The target is YahA: MTTKEEQKQIAVTILAQLGGRRFMAMTGSKNMLYDANWLRMDLAKNKSGANQLRITLQDNDTYKMEFYRFTLNRKTFDYKITEKANFEGIYADQLQSIFTEVTGMYTSL

The starting antibody Fv, numbered sequentially along its heavy (H:) and light (L:) chains, is: VH: QVQLQESGPGLVKPSQTLSLTCSFSGFSVTDSVFQLGWIRQPSGKGLEWLAYISRSDYISYNPSLKSRLTISKDTSKNQVSLKITSVTAADTAVYFCARALVRLFGYWGQGTLVTVSS VL: DIQMTQSTSSLSASVGDRVTITCRASQRIYNGVAWYQQKPGKAVKLLIYYADLLQSGVPSRFSGSGSGTDYTLTISSLQQEDFATYFCQQAYSGTLTFGQGTKLEIK

Predicted structure:
Amino acid sequence: MTTKEEQKQIAVTILAQLGGRRFMAMTGSKNMLYDANWLRMDLAKNKSGANQLRITLQDNDTYKMEFYRFTLNRKTFDYKITEKANFEGIYADQLQSIFTEVTGMYTSL
Amino acid sequence: QVQLQESGPGLVKPSQTLSLTCSFSGFSVTDSVFQLGWIRQPSGKGLEWLAYISRSDYISYNPSLKSRLTISKDTSKNQVSLKITSVTAADTAVYFCARALVRLFGYWGQGTLVTVSS
Amino acid sequence: DIQMTQSTSSLSASVGDRVTITCRASQRIYNGVAWYQQKPGKAVKLLIYYADLLQSGVPSRFSGSGSGTDYTLTISSLQQEDFATYFCQQAYSGTLTFGQGTKLEIK
Repeated sequence: MTTKEEQKQIAVTILAQLGGRRFMAMTGSKNMLYDANWLRMDLAKNKSGANQLRITLQDNDTYKMEFYRFTLNRKTFDYKITEKANFEGIYADQLQSIFTEVTGMYTSL
Repeated sequence: QVQLQESGPGLVKPSQTLSLTCSFSGFSVTDSVFQLGWIRQPSGKGLEWLAYISRSDYISYNPSLKSRLTISKDTSKNQVSLKITSVTAADTAVYFCARALVRLFGYWGQGTLVTVSS
Repeated sequence: DIQMTQSTSSLSASVGDRVTITCRASQRIYNGVAWYQQKPGKAVKLLIYYADLLQSGVPSRFSGSGSGTDYTLTISSLQQEDFATYFCQQAYSGTLTFGQGTKLEIK
């Protein structure tokens, strides 16, 4: 079980590998949340229709990237999660290019 | 409480194989997020990363030393070992093991000196 | 590989001084830098990660800053126990690499 400090270290390292504050400013990604071994963020409107991204550190020093749409069903008060894209075995230097390919948003100039 | 301790031979003759063992407590080779790495430091010089091993037996080696390195873990003993073949005087260093996490080394052993000498 | 360069190999300072140690990456690393303290015969200690986040248990006189390729470690009021060698390390990409180290000597 990872400590809170370790969870923070995982999350901020992933954020650095995406491009840090420049990534957030360029893409409009916000509301960074972390737990265990993953970083999750809210996405601005983009071509995939995903409104959230979760990046999970796997036990082989690669990442899993899950782009999905989270919505609340107001009639039943249930959540609906619709997968938009999913990648495994992702190296740190692929994070930015996959983000751009899925969302259409550039992470750097 | 995370603690690591290196164990090694102290003195090794040129051309022999250097074997090191890292024993640790406060975390396990079976943890869902497990990585352990080896770093060395020649006297008066900088730190050089050698290798790390993860829970799934994924292994990464420093490319400059890859042909001479073997890292392995022993689940029953909660230990990680490193072997360096065909040693020379250039392999004389203090050897550290350290708990790795996303390329960060949060907990280190105290190091063990290995001298390669005739 | 991303090279990490600490251009100053040693510094001398007095107790109470403000000390700054610099580190340069060969490319942009987006705050993916860590700082370590090494004392003879002791385990190396992680001080700072993500350029400016303090590791738990590290005294508040230590701080980090920087962006792009240029990063610094600052000790705001040097104490006797702070004489040590300090290394930067990139956590951004590729082969794990460290700076050459800066030895801090207390007058």

All structures and binding outcomes here are computed predictions, not measurements.

The first mutant is H:S54T+H:L104I+L:Y50K. H:S54 hydrogen-bonds to the backbone of D59 (target residues carry no prefix), H:L104 rests on Q9, and L:Y50 covers V12 and A16. Predicted affinity is far lower, so the start remains the running best. No reliable pose emerges. Putting a charge against two nonpolar residues may hurt, but the three mutations cannot be separated.

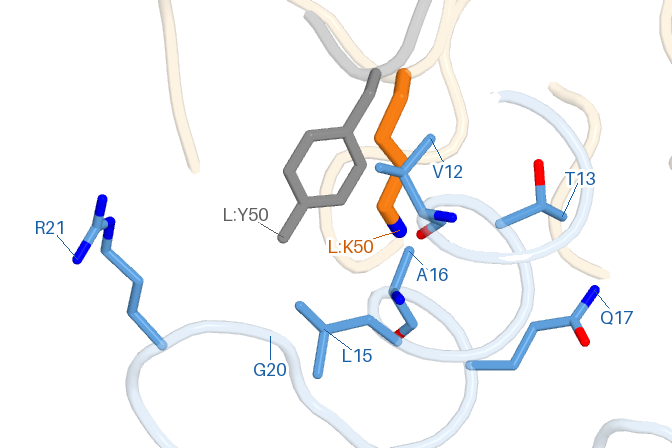
L:Y50K overlaid on the earlier pose near V12 and A16, with the old side chain gray, the new one orange and target residues blue. Dashes in these pictures mark polar contacts in a single prediction; the description keeps to bonds found in a majority of the models.

In L:I29D+L:Y50F, the original isoleucine grazes A16, while the tyrosine lies against V12 and A16. Predicted affinity is again much lower, and the binder cannot be placed with confidence. Aspartate may unsettle a loop that relies on a hydrophobic residue, or the tyrosine hydroxyl may matter.

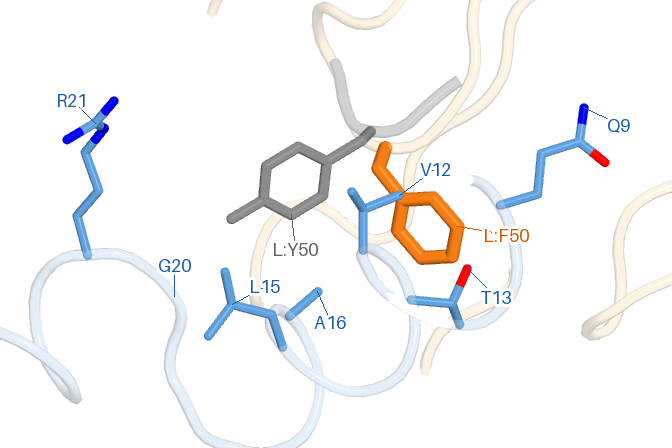
L:Y50F overlaid on the earlier pose near V12 and A16.

L:Y49F removes the hydroxyl from a framework tyrosine that hydrogen-bonds to E5 and touches K8, Q9 and V12. Predicted affinity is about the same, and the mutation is dropped. In a shifted pose, phenylalanine keeps only Q9, suggesting that the E5 bond is dispensable.

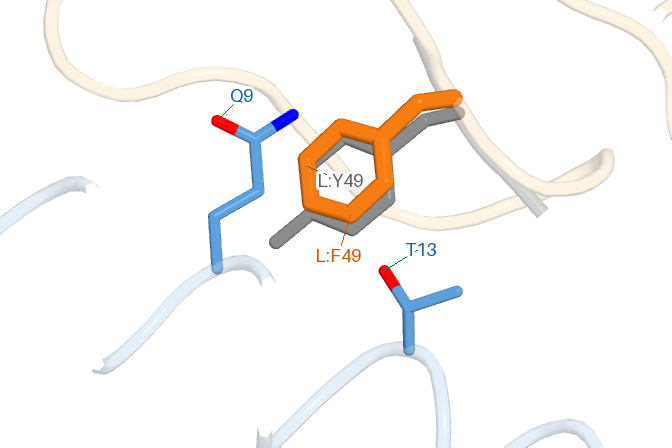
L:Y49F near Q9 and T13, with the old binder overlaid on the new pose.

H:S54Y+H:S56P+L:L53V replaces two serines that hydrogen-bond to the D59 backbone and a leucine that meets V12. The result is far lower predicted affinity, with no dependable pose. A bulky ring and a proline, which cannot donate a hydrogen bond, plausibly disrupt the hold on D59, though the valine may contribute.

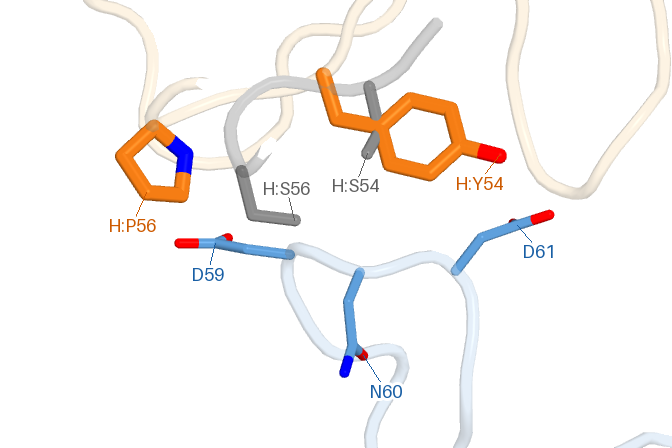
H:S54Y+H:S56P beside D59, N60 and D61.

H:Q35K+H:V102M changes a glutamine hydrogen-bonded to D61 and a CDR-H3 valine nestled against I10, T13 and L57. Predicted affinity is far higher, making this the running best. The pose shifts, and H:R55 loses its salt bridge to D59. Lysine now forms a salt bridge with D61 and a hydrogen bond to the D59 backbone, while methionine keeps the valine's partners and also reaches Y63. Charge pairing in the acidic loop and fuller hydrophobic packing could both help.

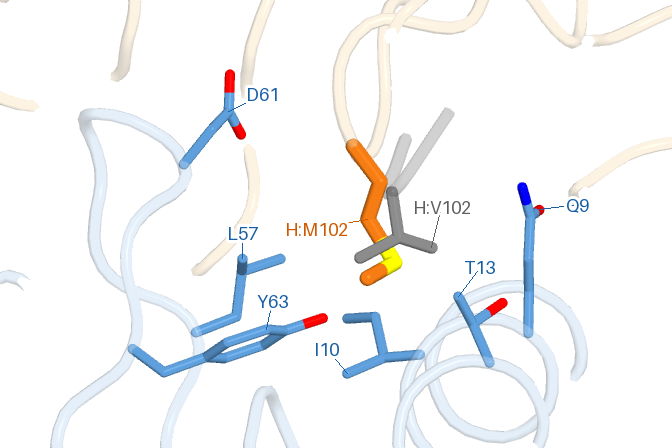
H:V102M among I10, T13, L57 and Y63.

H:R99N+H:R103K alters two CDR-H3 arginines, the first salt-bridged to E6 and the second lying against D61. With predicted affinity essentially unchanged, neither mutation is kept. Lysine still meets D61, but asparagine only brushes E6. That salt bridge may be worth little, as is common when water competes for the charges.

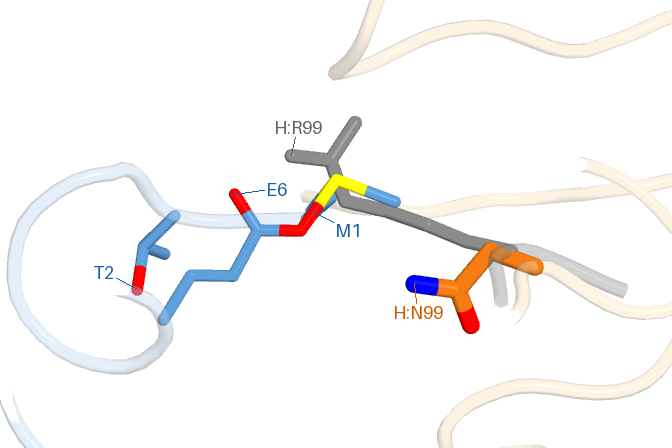
H:R99N near M1, T2 and E6.

H:Y58L swaps a CDR-H2 tyrosine that leans on D59 and N60. Predicted affinity is higher, and leucine joins the running best. It touches the same two residues, while elsewhere H:Y107 gains contacts with T3 and E6, and H:Y52 loses its hydrogen bond to D61. The local contacts do not explain the gain; perhaps the smaller side chain lets the binder settle better.

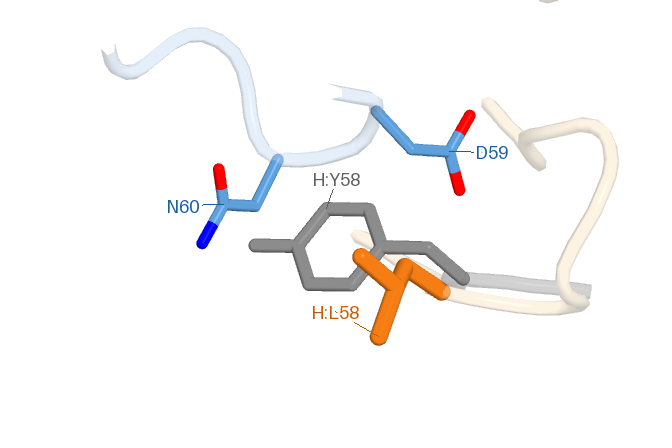
H:Y58L beside D59 and N60.

In H:T30R+H:M102L+H:L104N, the threonine has no stable target partner, the methionine contacts I10, T13, L57 and Y63, and the leucine skims Q9. Predicted affinity holds roughly level, so the running best stands. H:R30 finds no lasting partner either, H:N104 skims Q9, and H:L102 keeps all but Y63. Leucine seems an adequate filler here, unless the other mutations mask a cost.

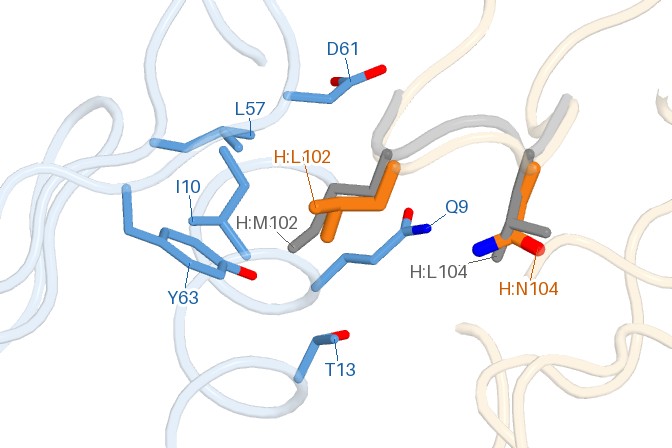
H:M102L+H:L104N near Q9, I10, T13, L57 and Y63.

H:L58T+L:Y50L+L:S56E acts at three sites: H:L58 on D59 and N60, L:Y50 now across T13, A16 and Q17, and L:S56 on E5. This mutant has lower predicted affinity and is set aside. Glutamate adds a salt bridge to K8, but threonine lets go of the acidic loop and leucine retains only T13. The lost packing probably outweighs the new charge pair.

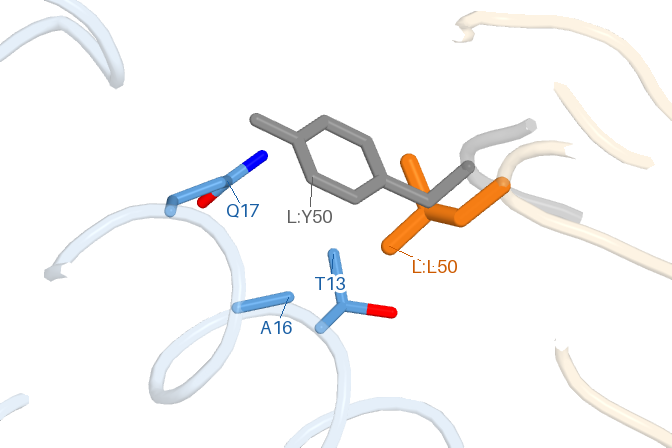
L:Y50L beside T13, A16 and Q17.

H:D31R reverses the charge of a residue that touches M1 and hydrogen-bonds to its backbone. Predicted affinity hardly moves, and aspartate stays. Arginine makes only glancing contact with M1, while H:V33 trades T2 for L57. The bond to M1 appears minor or easily compensated.

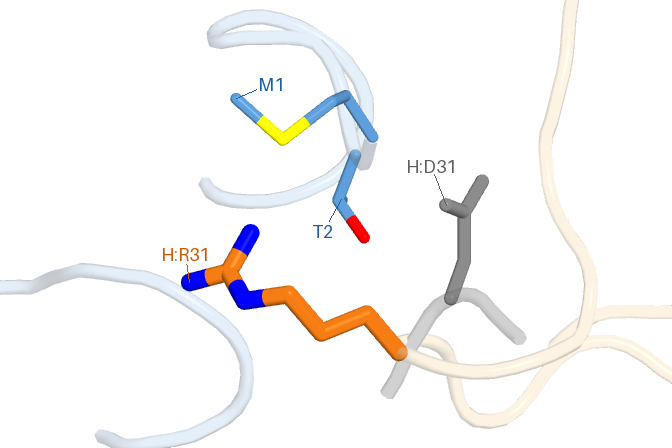
H:D31R near M1 and T2.

H:V29A+H:D31S+H:L104N changes that same aspartate, a valine with no steady target contact, and the leucine at the edge of Q9. Predicted affinity comes out higher, and all three are carried forward. The new residues make at most faint contact with the target, but H:V33 moves from T2 to L57 and Q58, and H:R99 gains a hydrogen bond to the M1 backbone. The benefit is probably indirect, through loop positioning, and no single mutation can claim it.

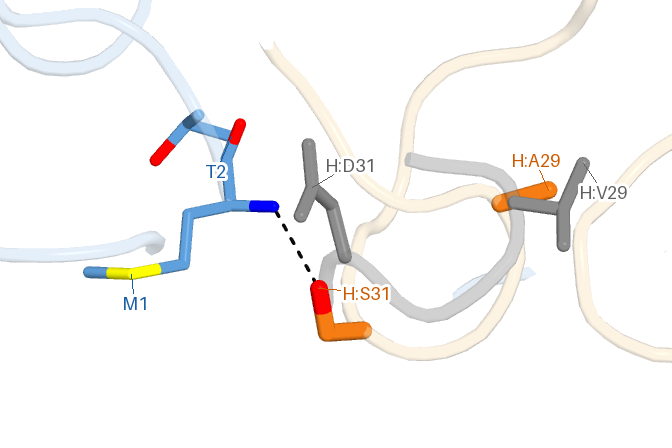
H:V29A+H:D31S with M1 and T2.

H:K35Q+H:M102V+H:N104L restores three starting residues, replacing the lysine that holds D59 and D61, the methionine spanning I10, T13, L57 and Y63, and the asparagine grazing Q9. Predicted affinity is lower, leaving the running best in place. The pose shifts and leucine settles on Q9, but glutamine touches D61 without a salt bridge, and valine reaches only I10 and T13. Either loss could account for the decline.

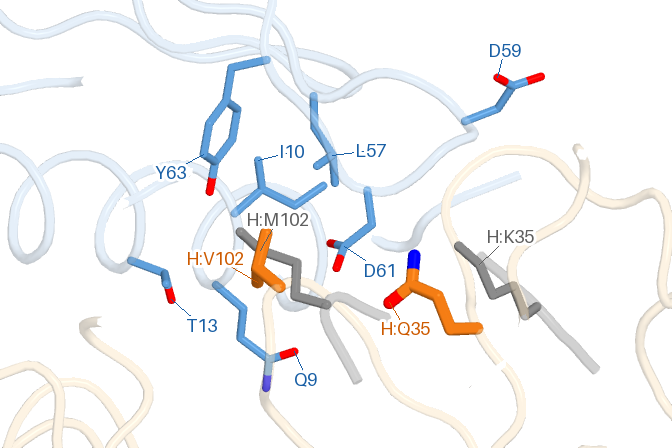
H:K35Q+H:M102V near I10, T13, L57, D59, D61 and Y63.

H:G106L adds a side chain where CDR-H3 makes no consistent target contact. Lower predicted affinity follows, so glycine is retained. Leucine scarcely reaches E6 and Q9, while H:V33 loses L57 and Q58, and H:K35 loses its bond to D59. The added bulk, or the loss of glycine's backbone freedom, may displace better contacts.

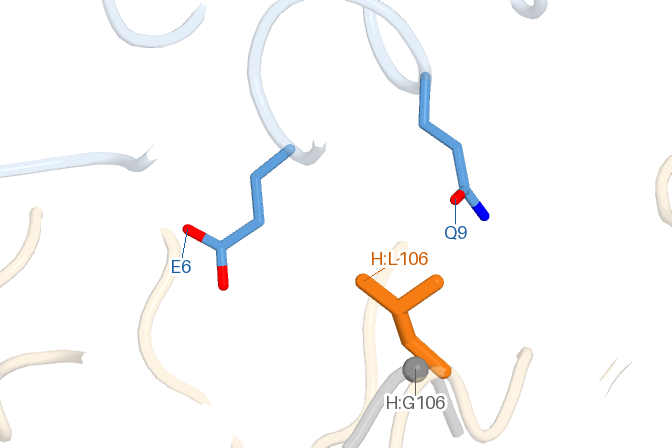
H:G106L near E6 and Q9.

H:M102V on its own shortens the side chain lying against I10, T13, L57 and Y63. Predicted affinity is far lower. The pose shifts, and valine loses L57 and Y63. Since leucine was tolerated without touching Y63, enough length to fill the patch probably matters more than that one contact. The penalty is larger than in the triple reversion, which suggests that these mutations do not simply add up.

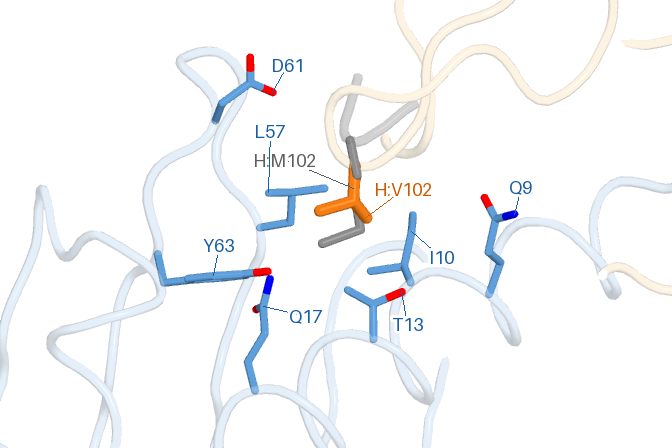
H:M102V among I10, T13, L57 and Y63.

L:Y49N+L:Y50H replaces neighboring tyrosines, one on Q9 and V12, the other on T13, A16 and Q17. Predicted affinity is lower, and both tyrosines stay. Asparagine exchanges its predecessor's packing for a hydrogen bond to T13, and histidine keeps only A16 and Q17. Smaller, more polar residues seem to cover this helical surface less well.

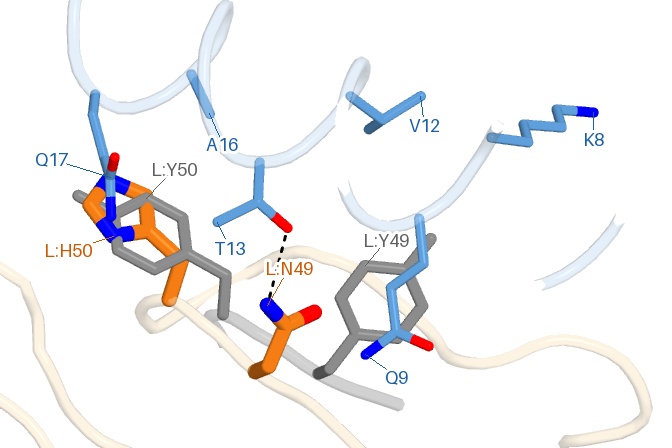
L:Y49N+L:Y50H along Q9, V12, T13, A16 and Q17.

The best design overall carries H:V29A+H:D31S+H:Q35K+H:Y58L+H:V102M+H:L104N, with a confidently modelled interface and far higher predicted affinity than the start.

Its sequence is: VH: QVQLQESGPGLVKPSQTLSLTCSFSGFSATSSVFKLGWIRQPSGKGLEWLAYISRSDLISYNPSLKSRLTISKDTSKNQVSLKITSVTAADTAVYFCARALMRNFGYWGQGTLVTVSS VL: DIQMTQSTSSLSASVGDRVTITCRASQRIYNGVAWYQQKPGKAVKLLIYYADLLQSGVPSRFSGSGSGTDYTLTISSLQQEDFATYFCQQAYSGTLTFGQGTKLEIK

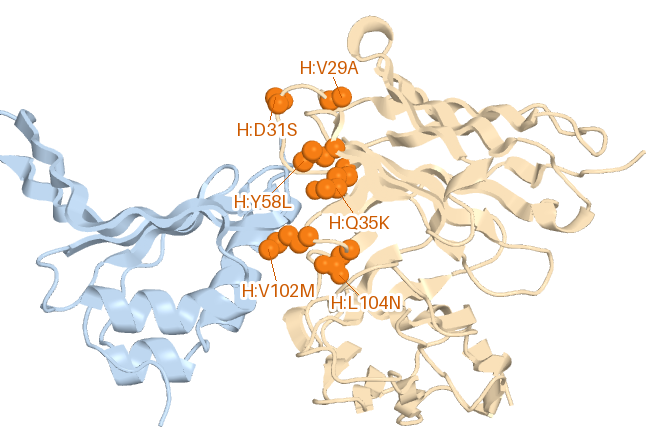
The final complex, with the target pale blue, the binder pale orange and side chains that differ from the start as orange spheres.

Against YahA, the predictions favor a binder that engages three areas. The clearest is the largely hydrophobic patch of I10, T13, L57 and Y63, which wants a long nonpolar side chain at H:102: methionine, or probably leucine, rather than valine. The acidic loop from D59 to D61 appears to suit lysine at H:35, small hydrogen-bonding serines at H:54 and H:56, and leucine over tyrosine at H:58. The helical face from Q9 to Q17 appears to prefer large aromatic rings, with tyrosine or phenylalanine at L:49 and tyrosine at L:50. The preferences at H:35, H:54, H:56 and L:50 rest only on combined mutations, so they are less certain.

The predictions also favor keeping glycine at H:106, avoiding bulk or proline at the serines beside D59, and not trading broad packing for a single polar bond. Individual polar contacts with M1, E5 and E6 can be given up at little predicted cost.